Side-chain changes in a minibinder against a Catenulispora acetyltransferase

Target, a GNAT family N-acetyltransferase from Catenulispora, or possibly one domain of it: MGTNEPPRLRGVLKEDLSAIADLEATAFGTNGLTRNALDVIFDPSGAFWLLAEDEEGVWGHSVNARGEDPHVGWILGMAVHPERQGRGWGRILLQASIDRLQDSDINVIRLLVKRTNKLAYRLYESFGFVDSGERADHFGPGEDRLVMSLLLSTEKPPKGQSSPPFPQVPVDPQDTGRTLNGVAAGPQIPRDDAQKWYS

Starting binder, 76 residues: LSYKERVKAIQRKEMRVQAIKVLEYRGEIKQKDDIAHFDELMDQLPIALNSTEEDSVDKAKKHLYNATLTIAPALF

A model of the two together, with the target as the first chain:
């Protein structure tokens, strides 16, 4: 019998990177983020990263960063362990990532999603992300991505709340362990369109 | 050296080490505009690191941060 308790969310420490690498290897095999890759991107952006755990271990994480425009935040990616998918962890991590970025003077959150990933697109729409552009060939020829943006409210969350509550029994998307697989672009500024969104 | 100058020296050393690590991932960038942006940032980094201007360490940090963000999406 697996755990019935909701996951705990917390910030990522450098000591967690080995467990996150293990999760990545379990979820994606050789396509998962290596410990070395995690070390490289953790130094500048690790303060925004989240992990999800229960008594059995680390079962989810998200990589978040402040963009080159300091008022823009990015959700670069997230992963949920295959044995925990279908239980709402992806939605929990996405909401927590939004909340984490919102707490730090960020006005817009962005992500990239592959046009053909309709499940992820609908998930992001359900959180209020809107299609705001395109990046051609982001992962190579024929690998276009949509830029989706969430405009953050100027009103702060109610006083006394520091993280979102866990959903009771959420409807989970049918995505793999990388629920935001289409979110691959970090804070890259599209040369032609970035001025409209960062100025 | 003053305390402030000793801190800056340590920061410059750490940034040079990190820059070497970040450079190892340049080959993962697929988009031409991202490659050009990465190369511009990495060209500006040693200029800032070798400068004696008051804000040179902050400029170097910014260039290195943005270069790291340029390679990060390619890893996903």
């Amino acid at each position: 019998m697996g755990t019935n308790e909701p996951p705990r969310l917390r910030g990522v420490l450098k000591e967690d990177l080995s467990a996150i690498a293990d999760l990545e290897a379990t979820a994606f095999g050789t396509n998962g983020l290596t410990r070395n890759a995690l070390d490289v991107i953790f130094d500048p952006s690790g303060a925004f990263w989240l992990l999800a755990e229960d008594e059995e271990g680390v079962w989810g994480h998200s990589v978040n960063a402040r963009g080159e425009d300091p008022h823009v935040g990015w959700i670069l990616g997230m992963a949920v362990h295959p044995e925990r998918q279908g239980r709402g962890w992806g939605r929990i991590l996405l909401q927590a990532s939004i909340d984490r970025l919102q707490d730090s003077d960020i006005n817009v959150i962005r992500l990239l999603v592959k046009r053909t990933n309709k499940l992820a697109y609908r998930l992001y729409e359900s959180f209020g992300f809107v299609d705001s552009g395109e990046r051609a060939d982001h992962f190579g020829p024929g690998e276009d991505r949509l830029v989706m943006s969430l405009l953050l409210s100027t009103e702060k969350p109610p006083k006394g709340q520091s993280s979102p509550p866990f959903p009771q029994v959420p409807v989970d998307p049918q995505d793999t362990g990388r629920t935001l697989n289409g979110v691959a672009a970090g804070p890259q500024i599209p040369r032609d369109d970035a001025q409209k969104w960062y100025s | 050296l003053s305390y402030k100058e000793r801190v800056k020296a340590i920061q410059r050393k750490e940034m040079r080490v990190q820059a070497i690590k970040v450079l190892e991932y340049r080959g993962e960038i697929k988009q031409k505009d991202d490659i050009a942006h990465f190369d511009e940032l990495m060209d500006q980094l040693p200029i800032a690191l070798n400068s004696t201007e008051e804000d040179s360490v902050d400029k170097a940090k910014k260039h290195l941060y943005n270069a790291t963000l340029t390679i990060a999406p390619a890893l996903f």

In the starting model, the binder's three helices met a site built around target Ala37, Val40 and Ile41 and the loops bearing Pro44, Glu68, His138 and Phe139. The binder's terminal Phe76 rested in a largely hydrophobic pocket. All structures and outcomes here came from prediction of the interface, and none was measured. Each variant was made from, and compared with, the incumbent, the best design up to that point. All changes were in the binder.

1. Changing Asn66 to Arg and Phe76 to Ser gave a variant that underperformed badly in silico and could not be placed reliably on the target. Asn66, in helix 3, had touched target Glu68, while Phe76 had lain against target Leu33, Ile41, Val63, Leu76 and Gly77. A small, polar serine would leave that pocket mostly empty, a plausible cause, although the arginine may have contributed.

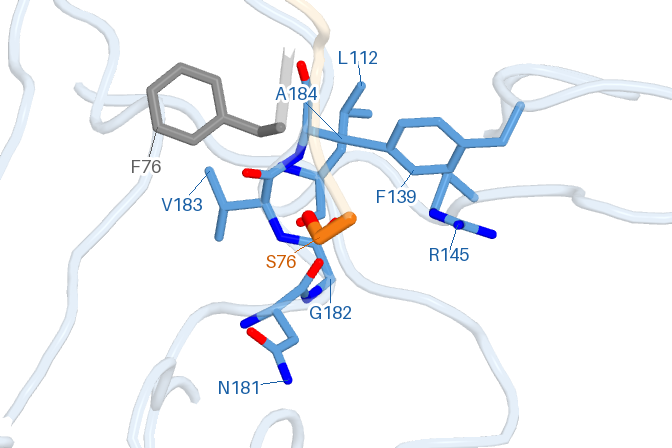
Phe76 to Ser, overlaid near target Leu112, Phe139 and Val183, with the old side chain gray, the new one orange and target residues blue. The close-ups each come from a single predicted structure, whose polar contacts are dashed; the text counts only contacts that most of the models share.

2. With Leu1 to Met and Gln31 to Asn, the design underperformed by a wide margin in silico. Leu1 had made no lasting contact, and Gln31, in the loop after helix 1, had leaned on target His138. No dependable pose emerged, and these contacts did not explain why two conservative changes cost so much.

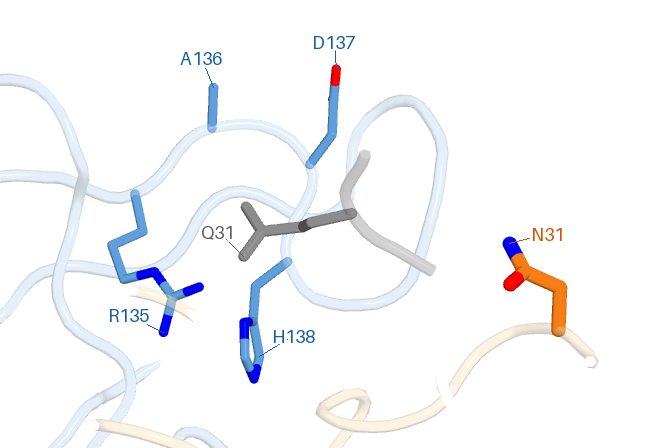
Gln31 to Asn, overlaid near target Arg135, Asp137 and His138.

3. Ala74 to Val with Leu75 to Glu underperformed severely in silico, leaving the pose uncertain. At the end of helix 3, Ala74 had grazed target Ala184, and Leu75 had grazed target Leu33, Ala37 and Ile41. A carboxylate may have been unwelcome beside those nonpolar residues, and valine favors helices less than alanine does.

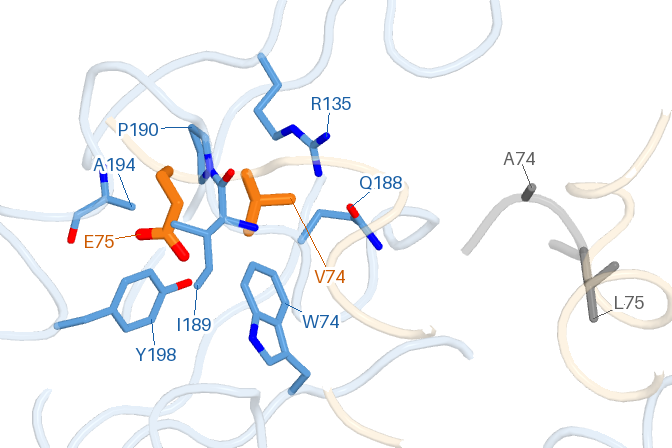
Leu75 to Glu and Ala74 to Val, overlaid near target Trp74, Arg135 and Ile189.

4. The variant carrying Asp33 to Glu and Tyr65 to Phe greatly underperformed in silico and lacked a convincing pose. Asp33, in helix 2, had no regular target partner. Tyr65, in helix 3, had packed against target Pro44 and Arg66 and hydrogen-bonded to the latter's backbone. Phenylalanine keeps the ring but lacks the hydroxyl, suggesting that this bond mattered.

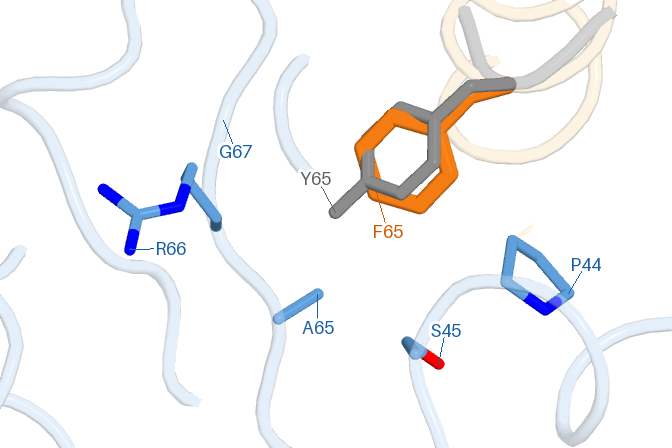
Tyr65 to Phe, overlaid near target Pro44, Arg66 and Gly67.

5. Tyr25 to Ser, Gln31 to Leu, Tyr65 to Val and Ile71 to Tyr together underperformed heavily in silico, with no trustworthy placement. Tyr25, in helix 1, had covered target Ala37 and Val40 and hydrogen-bonded to the Ala37 backbone. Ile71 had only brushed target Val40. Removing both interface tyrosines probably sacrificed packing and hydrogen bonds, but the effects of the changes could not be separated.

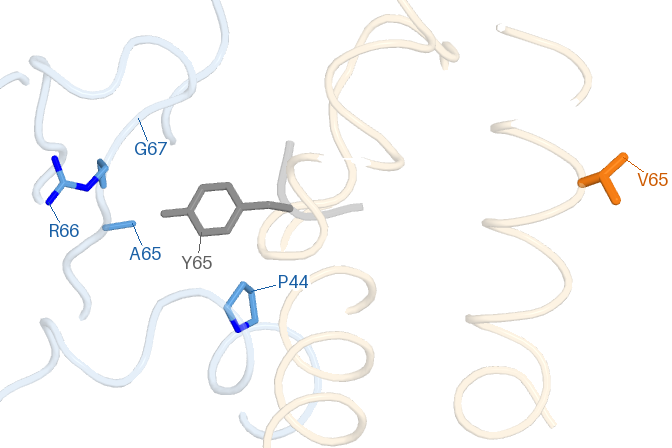
Tyr65 to Val, overlaid near target Pro44, Ala65 and Arg66.

6. Pairing Lys21 to Met with Ala36 to His produced a variant that underperformed sharply in silico and had no reliable pose. Lys21, in helix 1, had scarcely reached target Val40, and Ala36, in helix 2, had no steady contact. Such slight involvement left the loss unexplained.

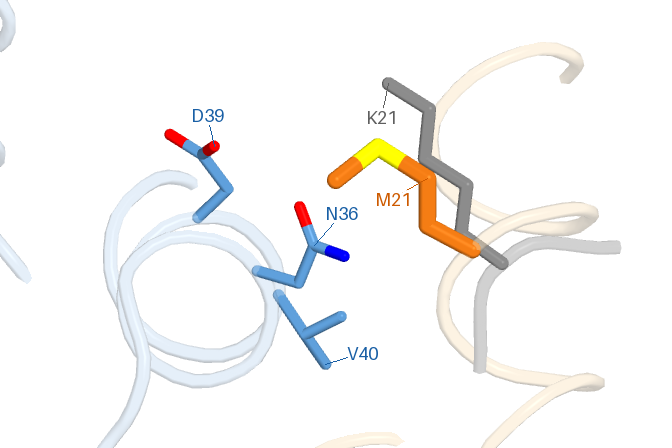
Lys21 to Met beside target Asn36, Asp39 and Val40.

7. After the changes Asp34 to Glu and Phe76 to Glu, the binder again underperformed badly in silico, its position unresolved. Asp34, in helix 2, had just touched target His138, and glutamate preserved its charge. The likelier problem was at position 76, where burying a charge in the nonpolar pocket would be costly.

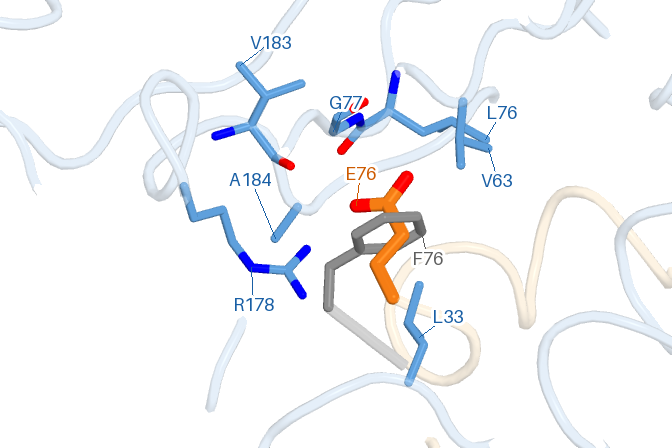
Phe76 to Glu, overlaid near target Leu33, Val63, Leu76 and Arg178.

8. Ile71 to Thr and Ala74 to Ser underperformed by a large margin in silico, yielding no credible pose. The original residues had only skimmed target Val40 and Ala184, respectively. Polar replacements may have destabilized helix 3, but the contacts offered little evidence.

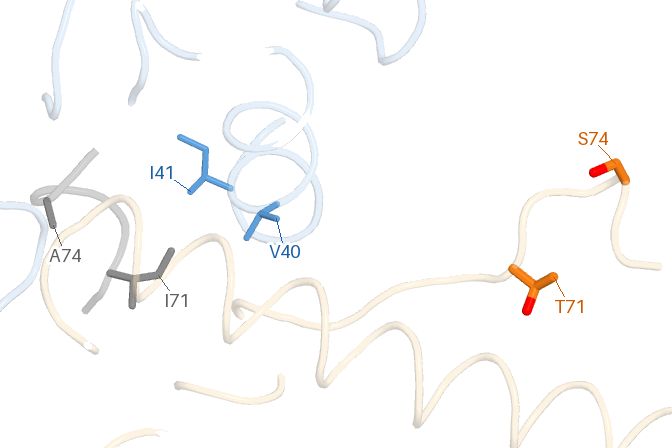
Ile71 to Thr and Ala74 to Ser, overlaid near target Val40 and Ile41.

9. Gln31 to Leu, combined with Leu69 to Glu, underperformed severely in silico and could not be positioned with confidence. Leu69, in helix 3, had rested on target Gly67, so glutamate may have brought like charge too near target Glu68. Leucine also removed the amide beside target His138. The starting design remained the incumbent.

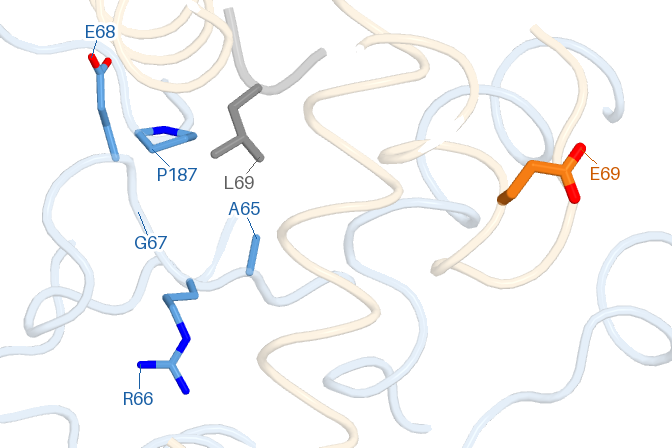
Leu69 to Glu, overlaid near target Arg66, Gly67 and Glu68.

10. With Ile20 to Val and Pro46 to Leu, the variant outperformed the incumbent in silico and replaced it. Neither original residue had held a steady contact. In a shifted pose, Val20 of helix 1 met target Ile189, Trp197 and Tyr198, while Leu46 of helix 2 met target Lys196 and Trp197. The binder's Leu49 also reached that tryptophan. Aliphatic side chains suit such an aromatic patch, and removing proline may have steadied helix 2, though neither change was tested alone.

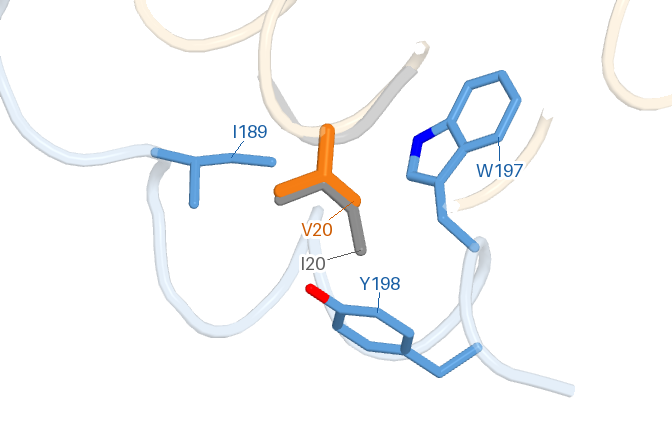
Ile20 to Val, overlaid near target Ile189, Trp197 and Tyr198.

11. Lys30 to Leu with Leu75 to Asn greatly underperformed the new incumbent in silico, and the pose became uncertain. The loop residue Lys30 had lain against target Phe139, and Leu75 now packed against target Ile41. Branched leucine may have fitted the ring less well than a long, flexible cation, while asparagine offered Ile41 little nonpolar surface.

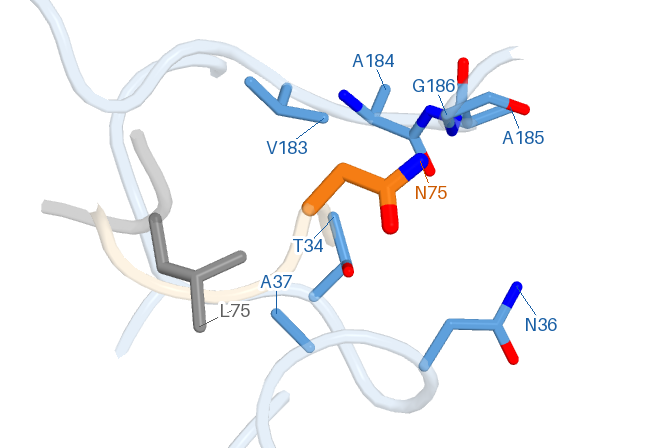
Leu75 to Asn, overlaid near target Thr34, Ala37 and Ala184.

12. Gln31 to Asn and Pro73 to Met outperformed the incumbent by a wide margin in silico, and both were carried forward. Gln31 had touched target His138 and hydrogen-bonded to the target Asp137 backbone. The shorter Asn31 kept these contacts, packed against Asp137 and added a bond to the target Ala136 backbone. Pro73, in helix 3, had rested on target His138 and Phe139, whereas Met73 reached target Trp74 and bonded to His138 through its own backbone. Elsewhere, binder Tyr25 regained its hydrogen bond, Ala72 met target Ile41, and Leu75 met target Leu33. Asn31 had also appeared in variant 2, so any benefit probably depended on the shifted pose or the accompanying changes.

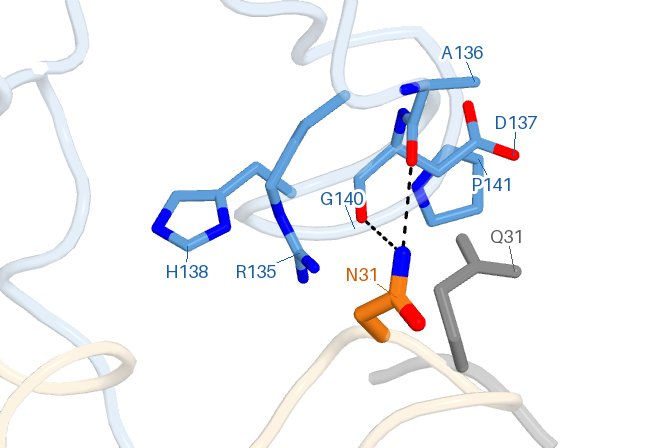
Gln31 to Asn beside target Ala136, Asp137 and His138.

13. The combination of Leu49 to Thr, Met73 to Gln, Ala74 to Glu and Phe76 to Leu underperformed heavily in silico, with no dependable pose. Leu49 and Met73 had covered target Trp197 and Trp74, respectively, and the Ala74 backbone had bonded to target Asn181. Phe76 had occupied its pocket, now also touching target Arg178. Polar groups against the tryptophans and a smaller pocket residue were all plausible liabilities.

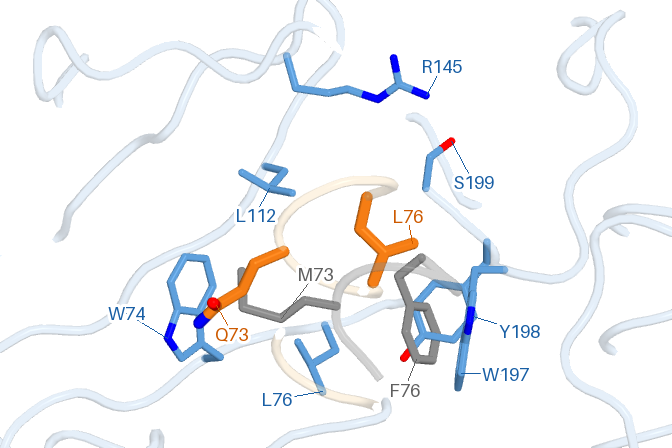
Phe76 to Leu and Met73 to Gln, with target Trp74, Leu76, Leu112 and Trp197.

14. Lys21 to Glu, Arg26 to Lys, Asp34 to Asn and Ala72 to Met underperformed in silico and were not kept. In helix 1, Glu21 still grazed target Val40, and Lys26 lost the arginine's faint contact with target Gln188. Met72 extended its packing from target Ile41 to Ser45 and Leu76. However, neutral Asn34 gave up the salt bridge that Asp34 had formed with target Arg135. Binder Asn31 gained a bond to target Asp137 but lost its Ala136 and His138 contacts, and binder Met73 lost its bond to His138. A looser hold on this target segment probably outweighed the added packing.

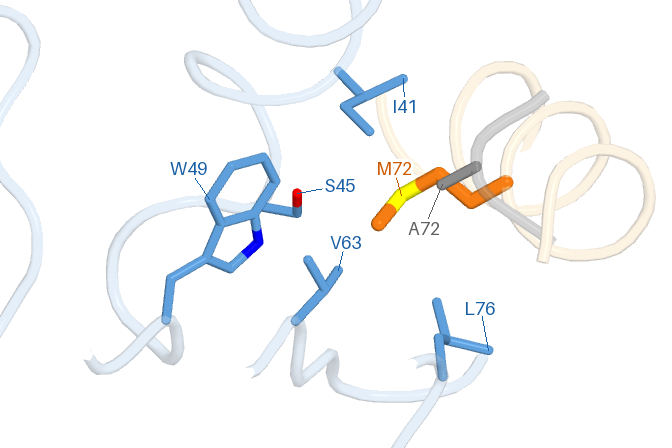
Ala72 to Met beside target Ile41, Ser45 and Leu76.

15. Ala9 to Glu, Gln18 to Arg, Glu28 to Asn and Lys30 to Arg together outperformed the incumbent in silico and were retained. In helix 1, Arg18 kept the glutamine's hydrogen bond to the target Val40 backbone and added packing and a salt bridge with target Asp43. Position 9 stayed clear of the target. Glu28 had packed against target Ala184, which Asn28 only brushed, along with target Gly186. Arg30, like the lysine, lay against target Phe139. The new salt bridge was the most evident explanation, although it was not isolated.

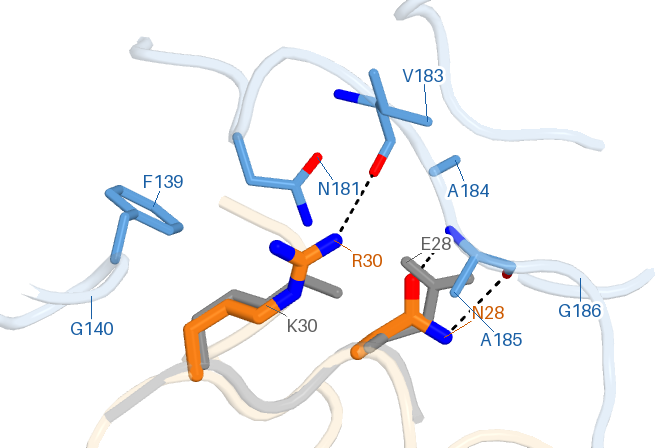
Lys30 to Arg and Glu28 to Asn beside target Phe139, Ala184 and Gly186.

Variant 15 was the best design overall, far outperforming the start in silico with a confidently predicted interface.

Final binder: LSYKERVKEIQRKEMRVRAVKVLEYRGNIRNKDDIAHFDELMDQLLIALNSTEEDSVDKAKKHLYNATLTIAMALF

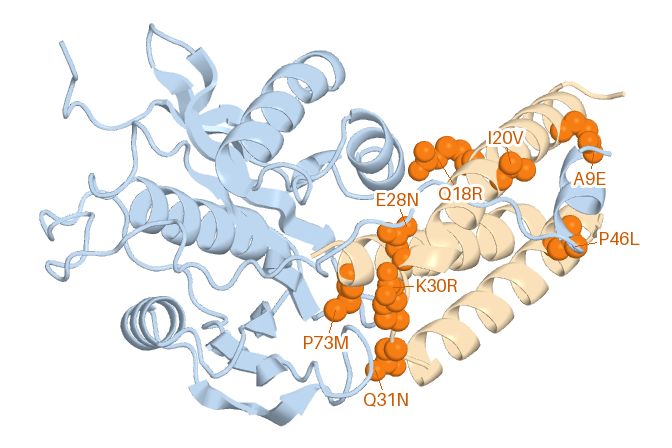
The final complex, with the target pale blue, the binder pale orange and side chains that differ from the start as orange spheres.

Because changes always came in groups, the preferences at single positions remained inferences. The predictions favored nonpolar coverage of the target's hydrophobic surfaces: binder Phe76 in the pocket around target Leu33, Ile41 and Val63, Leu75 beside it, Met73 on target Trp74, and Val20, Leu46 and Leu49 around target Trp197. They favored binder Tyr25 and Tyr65, which combined packing with backbone hydrogen bonds, and a short amide at position 31 in the shifted pose. Complementary charge suited binder Arg18 opposite target Asp43 and binder Asp34 opposite target Arg135, with a long cation at position 30 on target Phe139. The predictions argued against shrinking Phe76, replacing either tyrosine, neutralizing Asp34, or putting polar or acidic side chains at binder positions 49, 69, 71 and 73 to 76.